The target was the OV-16 antigen from Dorylaimia, a group of nematodes, and the sequence used may represent a single domain. Its binding site consisted mostly of loops, with both nonpolar and charged side chains. All structures and binding effects described here were predicted by computation, not measured in a laboratory.

Target sequence: MAEDVAGKFKEAGIVPDVLDKAPTEKLEVLFPGKPAVSLGDIFHTLDVRHAPKVSYPGKEGHYYSLIMIDPDNLSRENPCQAEWIQWMVLNIPYDAISAGMMSRHLVGYMIPGPQPRTGLHRFVFLLFEHHMRKLNQPSIKSRAKFKVREFMAKHKLSDPVAGNYFLSQHEG

Starting minibinder, 83 residues: MSKELKAIILYFMKEELEKVRKRLEYYIENGDPTIARYARYILEDVEEELENPDVPEDPDQSFYGNSFNEPLKELEELARKNQ

Computed backbone of the complex, before any changes:
């Protein structure tokens, strides 16, 4: 039974907060010792201290790019630093997504760390497929105020082929 | 950032990239076909950066130093498992 990824992304407000159109497939995201992320699960920040394993059956001759963001920085109600890049790995070879990426981590994995009293933050994973080509992306100057829509337009990217998200909040 | 500090940063960036390149060249020469293919793939990006280095405007940047350390570690781990 396919999960309703689009419904969950709309229910969580990721559409339209981040994207115009939700991915149709759930990206497999697995943190050590935990069940795979299931669209909107709440994770303790201690459980997400390391980059997760990400899996996707890539198509030969294609490249993939993974972006993880927090659209709720500083908070859901006041997202003045959104979208905050948690992780960005571009130009992943089609068979390396499940094998450890084998590509430049343009923005290294940052442990989710919602500030106290900012409530639950959405941590969103988006996987982009780009046909037979690498993206030409200069260095990213700041994690803050990234715009997925602008990135997609700049690189002429189609909607993400897969995505997932979890919720987390400050833990004392 | 001053021209002098920028030149110093560029020098060390290139030195670190050259170390990564040599590690990748080892795997191209000595790895199985899958390892060699990944090593060549990563090396394409390293060579592009060496040719067109992008010195950060803020020198406290995990964006540059760590951007190739992760795929190198990933490659080395896979190579160890394939032995």
């Amino acid at each position: 039974m396919a999960e309703d990824v689009a419904g969950k992304f709309k229910e969580a407000g990721i559409v339209p907060d981040v994207l115009d159109k939700a991915p149709t497939e759930k990206l497999e995201v697995l943190f050590p010792g935990k069940p795979a992320v299931s669209l909107g699960d709440i994770f303790h920040t201690l459980d997400v201290r390391h980059a997760p394993k990400v899996s996707y059956p890539g198509k030969e001759g294609h490249y993939y790019s993974l972006i993880m963001i927090d659209p709720d920085n500083l908070s859901r109600e006041n997202p003045c630093q959104a979208e905050w890049i948690q992780w960005m790995v571009l130009n992943i070879p089609y068979d390396a997504i499940s094998a450890g990426m084998m590509s430049r981590h343009l923005v290294g994995y940052m442990i989710p760390g919602p500030q106290p009293r900012t409530g639950l933050h959405r941590f969103v994973f988006l996987l982009f497929e780009h046909h037979m080509r690498k993206l030409n992306q200069p260095s990213i100057k700041s994690r803050a105020k990234f715009k997925v829509r602008e990135f997609m337009a700049k690189h002429k990217l189609s909607d993400p082929v897969a995505g997932n998200y979890f919720l987390s909040q400050h833990e004392g | 950032m001053s021209k002098e500090l920028k030149a110093i940063i560029l020098y060390f960036m290139k030195e670190e990239l050259e170390k990564v390149r040599k590690r990748l060249e080892y795997y191209i020469e000595n790895g199985d076909p899958t390892i060699a293919r990944y090593a060549r793939y990563i090396l394409e990006d390293v060579e592009e950066e060496l040719e067109n280095p992008d010195v950060p405007e803020d020198p406290d940047q995990s964006f540059y130093g760590n951007s190739f350390n992760e795929p190198l570690k990933e490659l080395e781990e896979l190579a160890r498992k394939n032995q």

The binder met the target mainly through its second and third helices and the loop between them. Each candidate was made from, and compared with, the best design so far, called the reference.

The E44V/E74Q candidate was predicted to engage the target about as well as the starting design, which remained the reference. In helix 2, Val44 only grazed target Lys134, with which Glu44 had formed a salt bridge. In helix 3, Gln74 rested against target Gly100 as the glutamate had. The salt bridge therefore seemed dispensable, although new contacts with target His105 may have offset its loss.

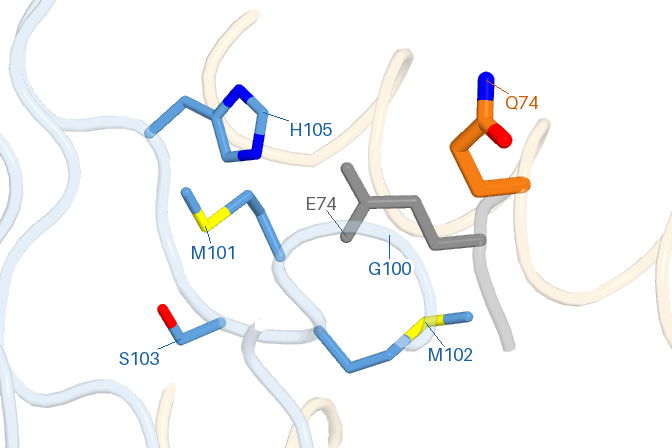
E74Q beside target Gly100, Met102 and His105, with the old side chain in gray, the new in orange and target residues in blue. Only one of the repeated predictions is pictured each time, with dashes for its possible hydrogen bonds; some don't hold up in repeat predictions, and the text doesn't count them.

With Y38F, the binder was expected to bind much as before, and the substitution was not kept. Tyr38 in helix 2 lay against target Asp95, Ala96 and Met102. Phenylalanine, which lacks only the hydroxyl, preserved these contacts and also reached target Ala99, suggesting that the ring did most of the work.

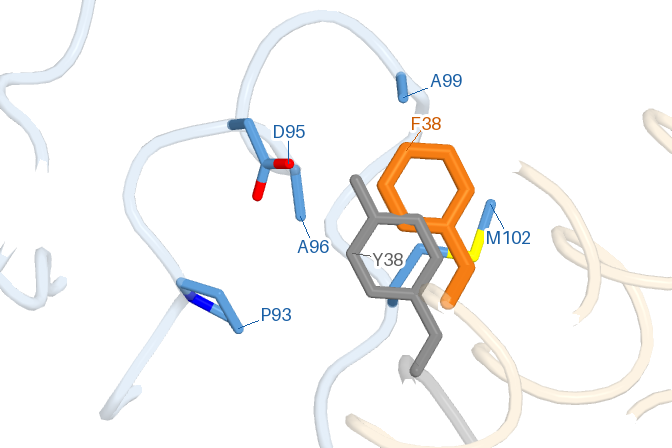
Y38F among target Asp95, Ala96, Ala99 and Met102.

For Y38K, predicted binding moved sharply downward. The binder could not be placed reliably, so its new contacts were unknown. A flexible, charged lysine was probably a poor replacement for a flat ring against target Ala96 and Met102, even with the acidic Asp95 nearby.

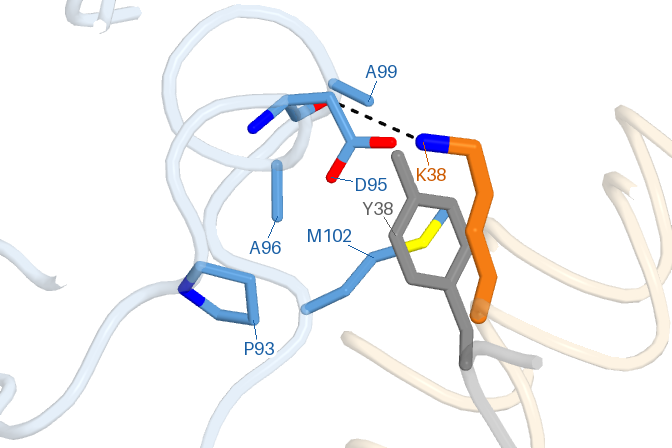
Y38K among target Asp95, Ala96 and Met102.

The I42K candidate's modelled engagement faded greatly. Ile42 in helix 2 had touched target Met102, and with lysine no dependable binding arrangement emerged. Burying a charge beside methionine strips it of water without supplying a partner, a plausible cause of the decline.

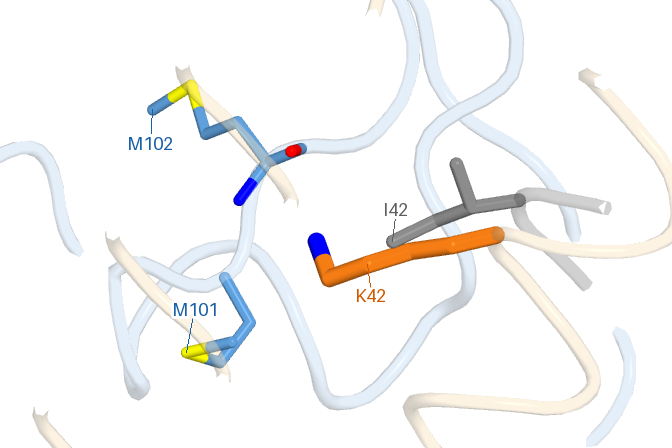
I42K beside target Met101 and Met102.

Carrying Y38L/E57D, the binder was predicted to bind far less readily, and its position became uncertain. Leucine removed the ring that had covered target Asp95, Ala96 and Met102, while aspartate shortened a loop side chain that had formed a salt bridge with target Lys141. Either loss could have been responsible.

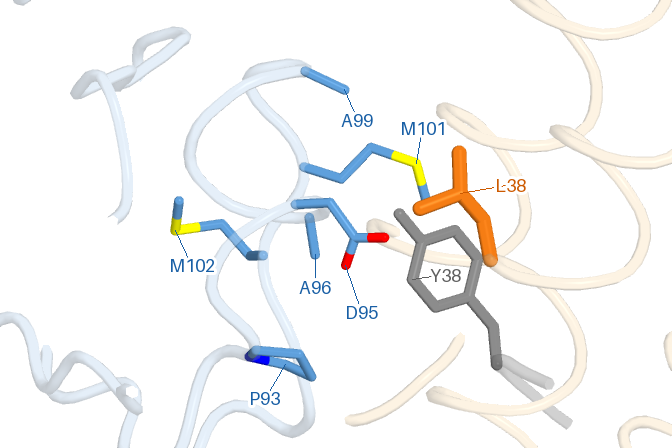
Y38L near target Asp95, Ala96 and Met102.

For Y41R/Y64V, the computed direction was steeply downward, with no trustworthy model of the complex. Tyr41 in helix 2 had leaned on target Pro93, whereas Tyr64 in helix 3 had made no consistent target contact. Aromatic rings pack well against proline, and arginine may have spoiled that pairing, but an effect of valine on the binder's own structure could not be excluded.

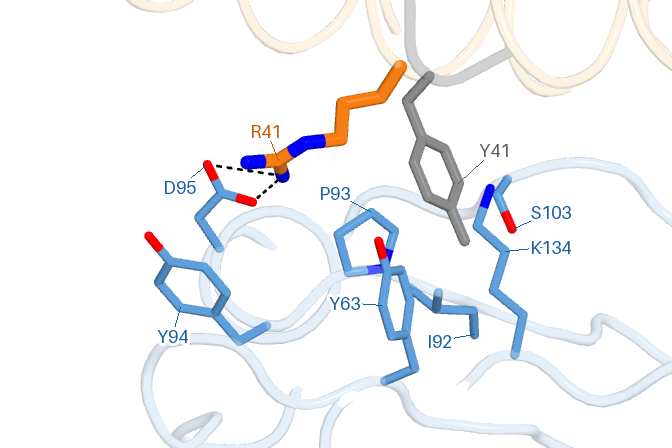
Y41R near target Tyr63, Pro93, Asp95 and Lys134.

The S67Y/P71H candidate's predicted engagement weakened severely, and its placement was unresolved. Both positions lay in helix 3. Ser67 had hydrogen-bonded to target Arg104 and, backbone to backbone, to His105, while Pro71 had fitted against target Met102 and Ser103. Two larger side chains might have crowded this stretch, but the pair alone could not show which mattered.

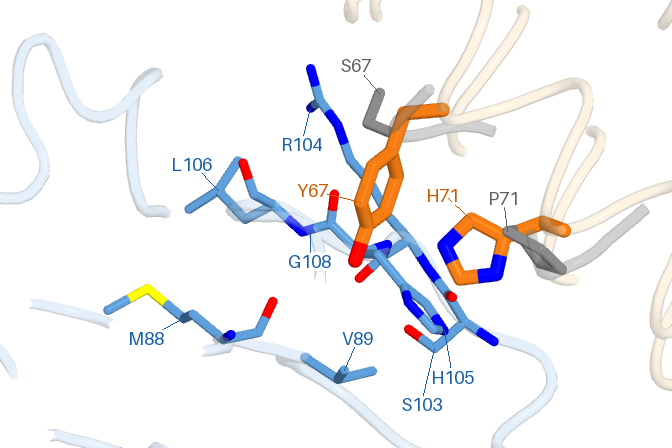
S67Y/P71H laid onto the earlier design's pose, near target Ser103, Arg104, His105 and Leu106.

With I42W/F63Y, the binder was expected to bind much less readily. Trp42 contacted target Ser103 instead of Met102, and binder Ser67 lost its hydrogen bond to target Arg104. The binder's loop residue 63 made no lasting target contact in either form. Together with I42K, this suggested that position 42 suited a compact nonpolar side chain, although the tryptophan was not tested alone.

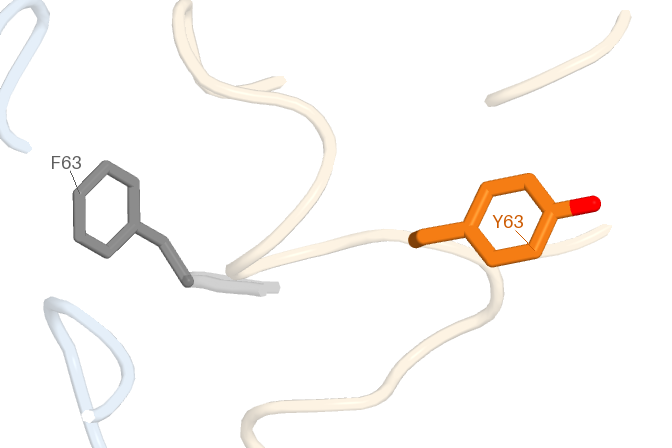
F63Y, with the old binder laid onto the new pose and no target residue close enough to be drawn.

For Y38L/S67D, predicted binding fell a long way. Leu38 retained target Asp95 and Ala96 but exchanged Met102 for Met101, and Asp67 gave up the serine's hydrogen bonds, merely brushing target His105. The binder shifted, and its Ile42, Pro71 and Leu75 also left target Met102. Breaking up this nonpolar cluster probably contributed, whichever substitution caused the movement.

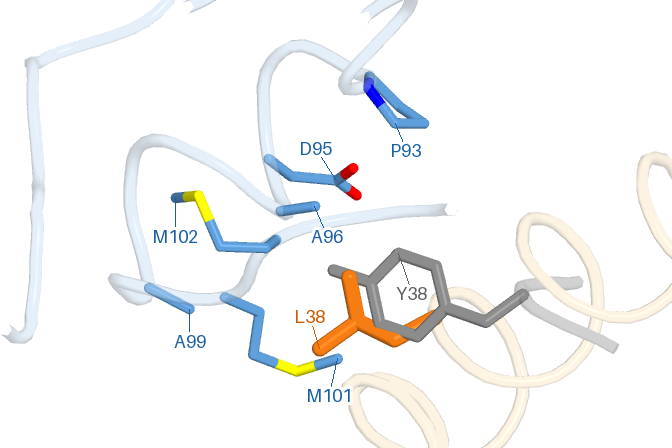
Y38L beside target Asp95, Ala96, Met101 and Met102.

The S67Y candidate's modelled engagement intensified, and it became the reference. Tyr67 still packed against and hydrogen-bonded to target Arg104, although the backbone bond to target His105 was absent. The contacts did not fully explain the gain, but a ring may have offered arginine a broader surface than serine could. The earlier S67Y/P71H decline now pointed to histidine at position 71, alone or in combination with the tyrosine.

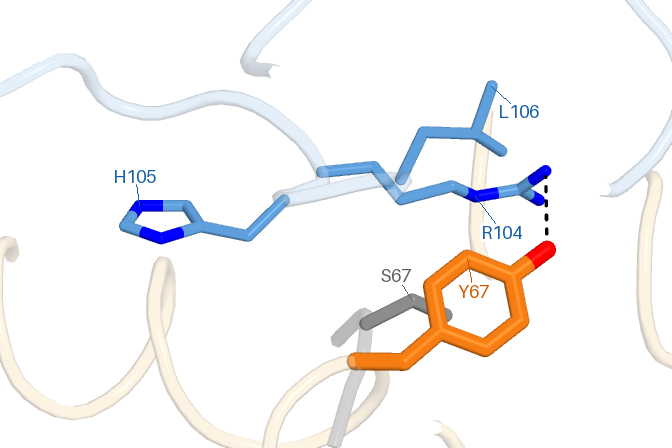
S67Y beside target Arg104, His105 and Leu106.

With Y41M added, the binder was predicted to bind about as readily as the new reference, which was retained. In that reference, Tyr41 touched target Tyr63, Pro93 and Lys134 and hydrogen-bonded to the backbone of Asn91. Methionine kept only the Tyr63 and Pro93 contacts, and binder Tyr67 lost its packing against target Arg104. Nonpolar bulk thus appeared sufficient at position 41.

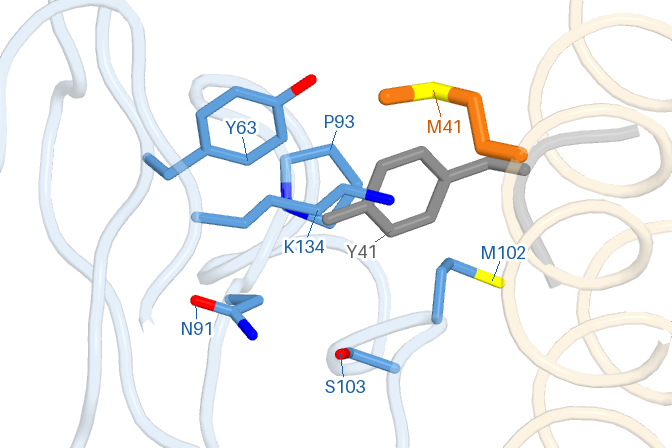
Y41M among target Tyr63, Asn91, Pro93 and Lys134.

For D54E/E70D, computed binding turned sharply downward, although both charges were conserved. In the loop, Glu54 still hydrogen-bonded to target Ser139 and now also to its backbone, but lacked the salt bridge Asp54 had made with target Lys141. In helix 3, Asp70 stayed against target His105. Farther away, binder Tyr38 lost a hydrogen bond to target Asp95, and binder Tyr41 traded target Tyr63 and Asn91 for Asp95. Side-chain length evidently mattered at one or both substituted positions.

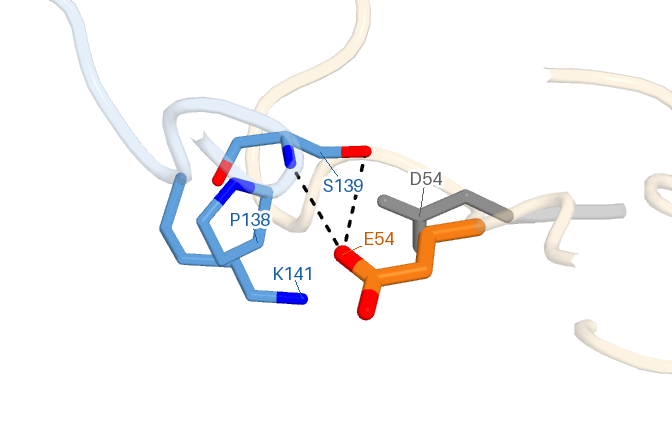
D54E beside target Pro138, Ser139 and Lys141.

The Y67N candidate's engagement was predicted to fade. Asn67 touched target Arg104 and His105 and restored the backbone bond to His105, but lost the hydrogen bond to Arg104. Binder Tyr38 and Tyr41 rearranged as in the preceding candidate. Like serine, this small polar residue seemed a poorer partner for the arginine than tyrosine, which stayed in place.

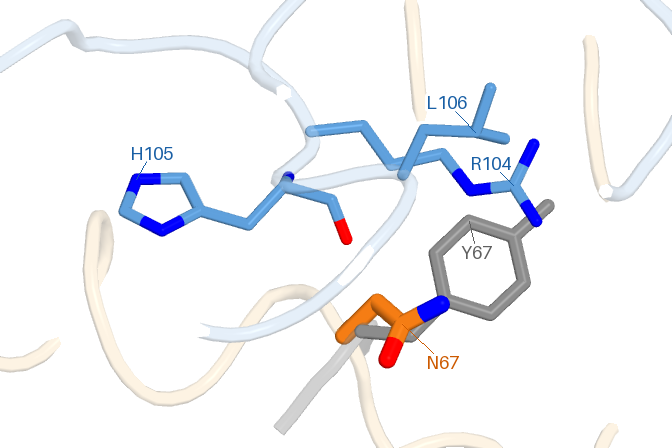
Y67N beside target Arg104, His105 and Leu106.

Bearing E70I, the binder was expected to bind far less readily. Isoleucine still met target His105, but the binder shifted, its Tyr38 losing the hydrogen bond to target Asp95 and its Tyr41 leaving target Tyr63 and Asn91. A long, polar glutamate may have held the alignment better than a branched hydrocarbon, a reading also compatible with the earlier pair containing the shorter Asp70.

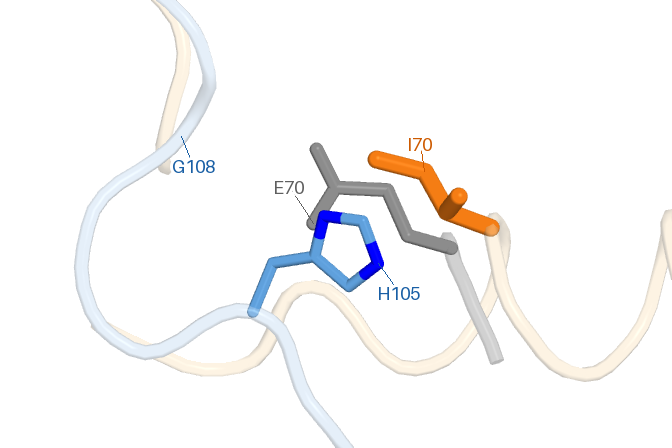
E70I near target His105 and Gly108.

For E49W/E74A, predicted binding moved upward, and both substitutions were kept. In helix 2, Trp49 packed against target Arg104 in place of the Glu49 salt bridge, while binder Asp45 gained a salt bridge to that arginine and a hydrogen bond to its backbone. Ala74 stayed against target Gly100 and Met102, giving up the glutamate's contact with Met101 and its hydrogen bonds to His105 and the Met102 backbone. Giving the arginine another ring while preserving an acidic partner may have helped, but neither substitution was tested alone.

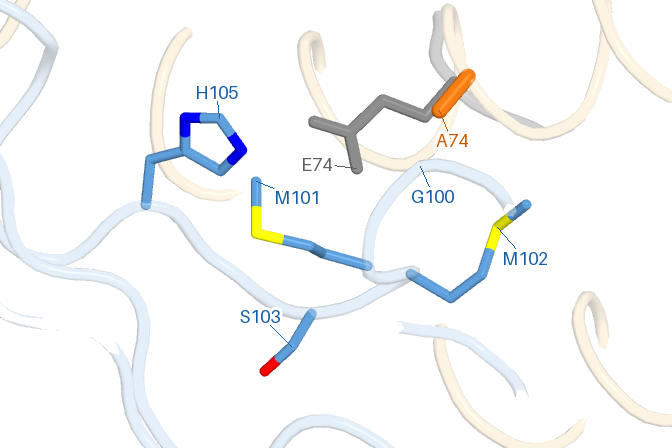
E74A beside target Gly100, Met101, Met102 and His105.

The best design overall was this last candidate, which carried E49W/S67Y/E74A. It was predicted to bind far better than the starting design, and its interface was modelled with confidence.

Final sequence: MSKELKAIILYFMKEELEKVRKRLEYYIENGDPTIARYARYILEDVEEWLENPDVPEDPDQSFYGNYFNEPLKALEELARKNQ

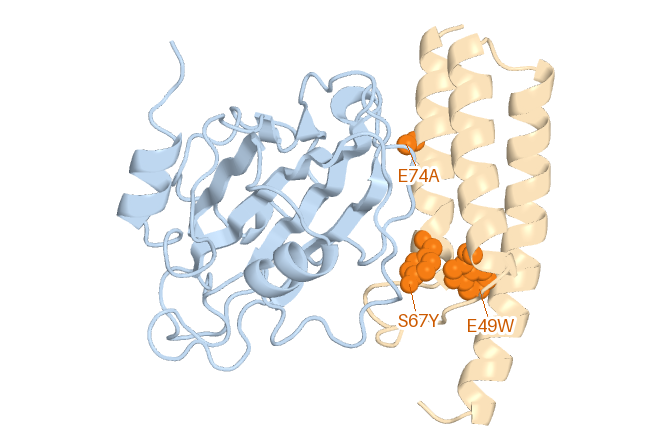
The whole final complex, with the target in pale blue, the binder in pale orange and the side chains that differ from the start as orange spheres.

Overall, the predictions favored a binder organized around two target residues. Met102 called for nonpolar enclosure by binder Tyr38, Ile42, Pro71, Ala74, Leu75 and Leu78, with an aromatic ring preferred at 38 and a compact hydrophobic side chain at 42. Arg104 suited aromatic neighbors, binder Trp49, Tyr67 and Phe68, with Asp45 balancing its charge. Beside target Tyr63 and Pro93, either tyrosine or methionine served at binder position 41.

Around these centers, the predictions favored keeping binder Glu70 against target His105 and binder Asp54 against target Ser139. Salt bridges from binder Arg37, Glu48 and Asp58 to target Asp95, Lys134 and Arg143, respectively, were present but untested. The choices to avoid were lysine at 38 or 42, a small polar residue at 67 and isoleucine at 70. On the weaker evidence of paired substitutions, the predictions also disfavored leucine at 38, arginine at 41, extra bulk at 42 or 71, and changes in the length of the acids at 54 and 70.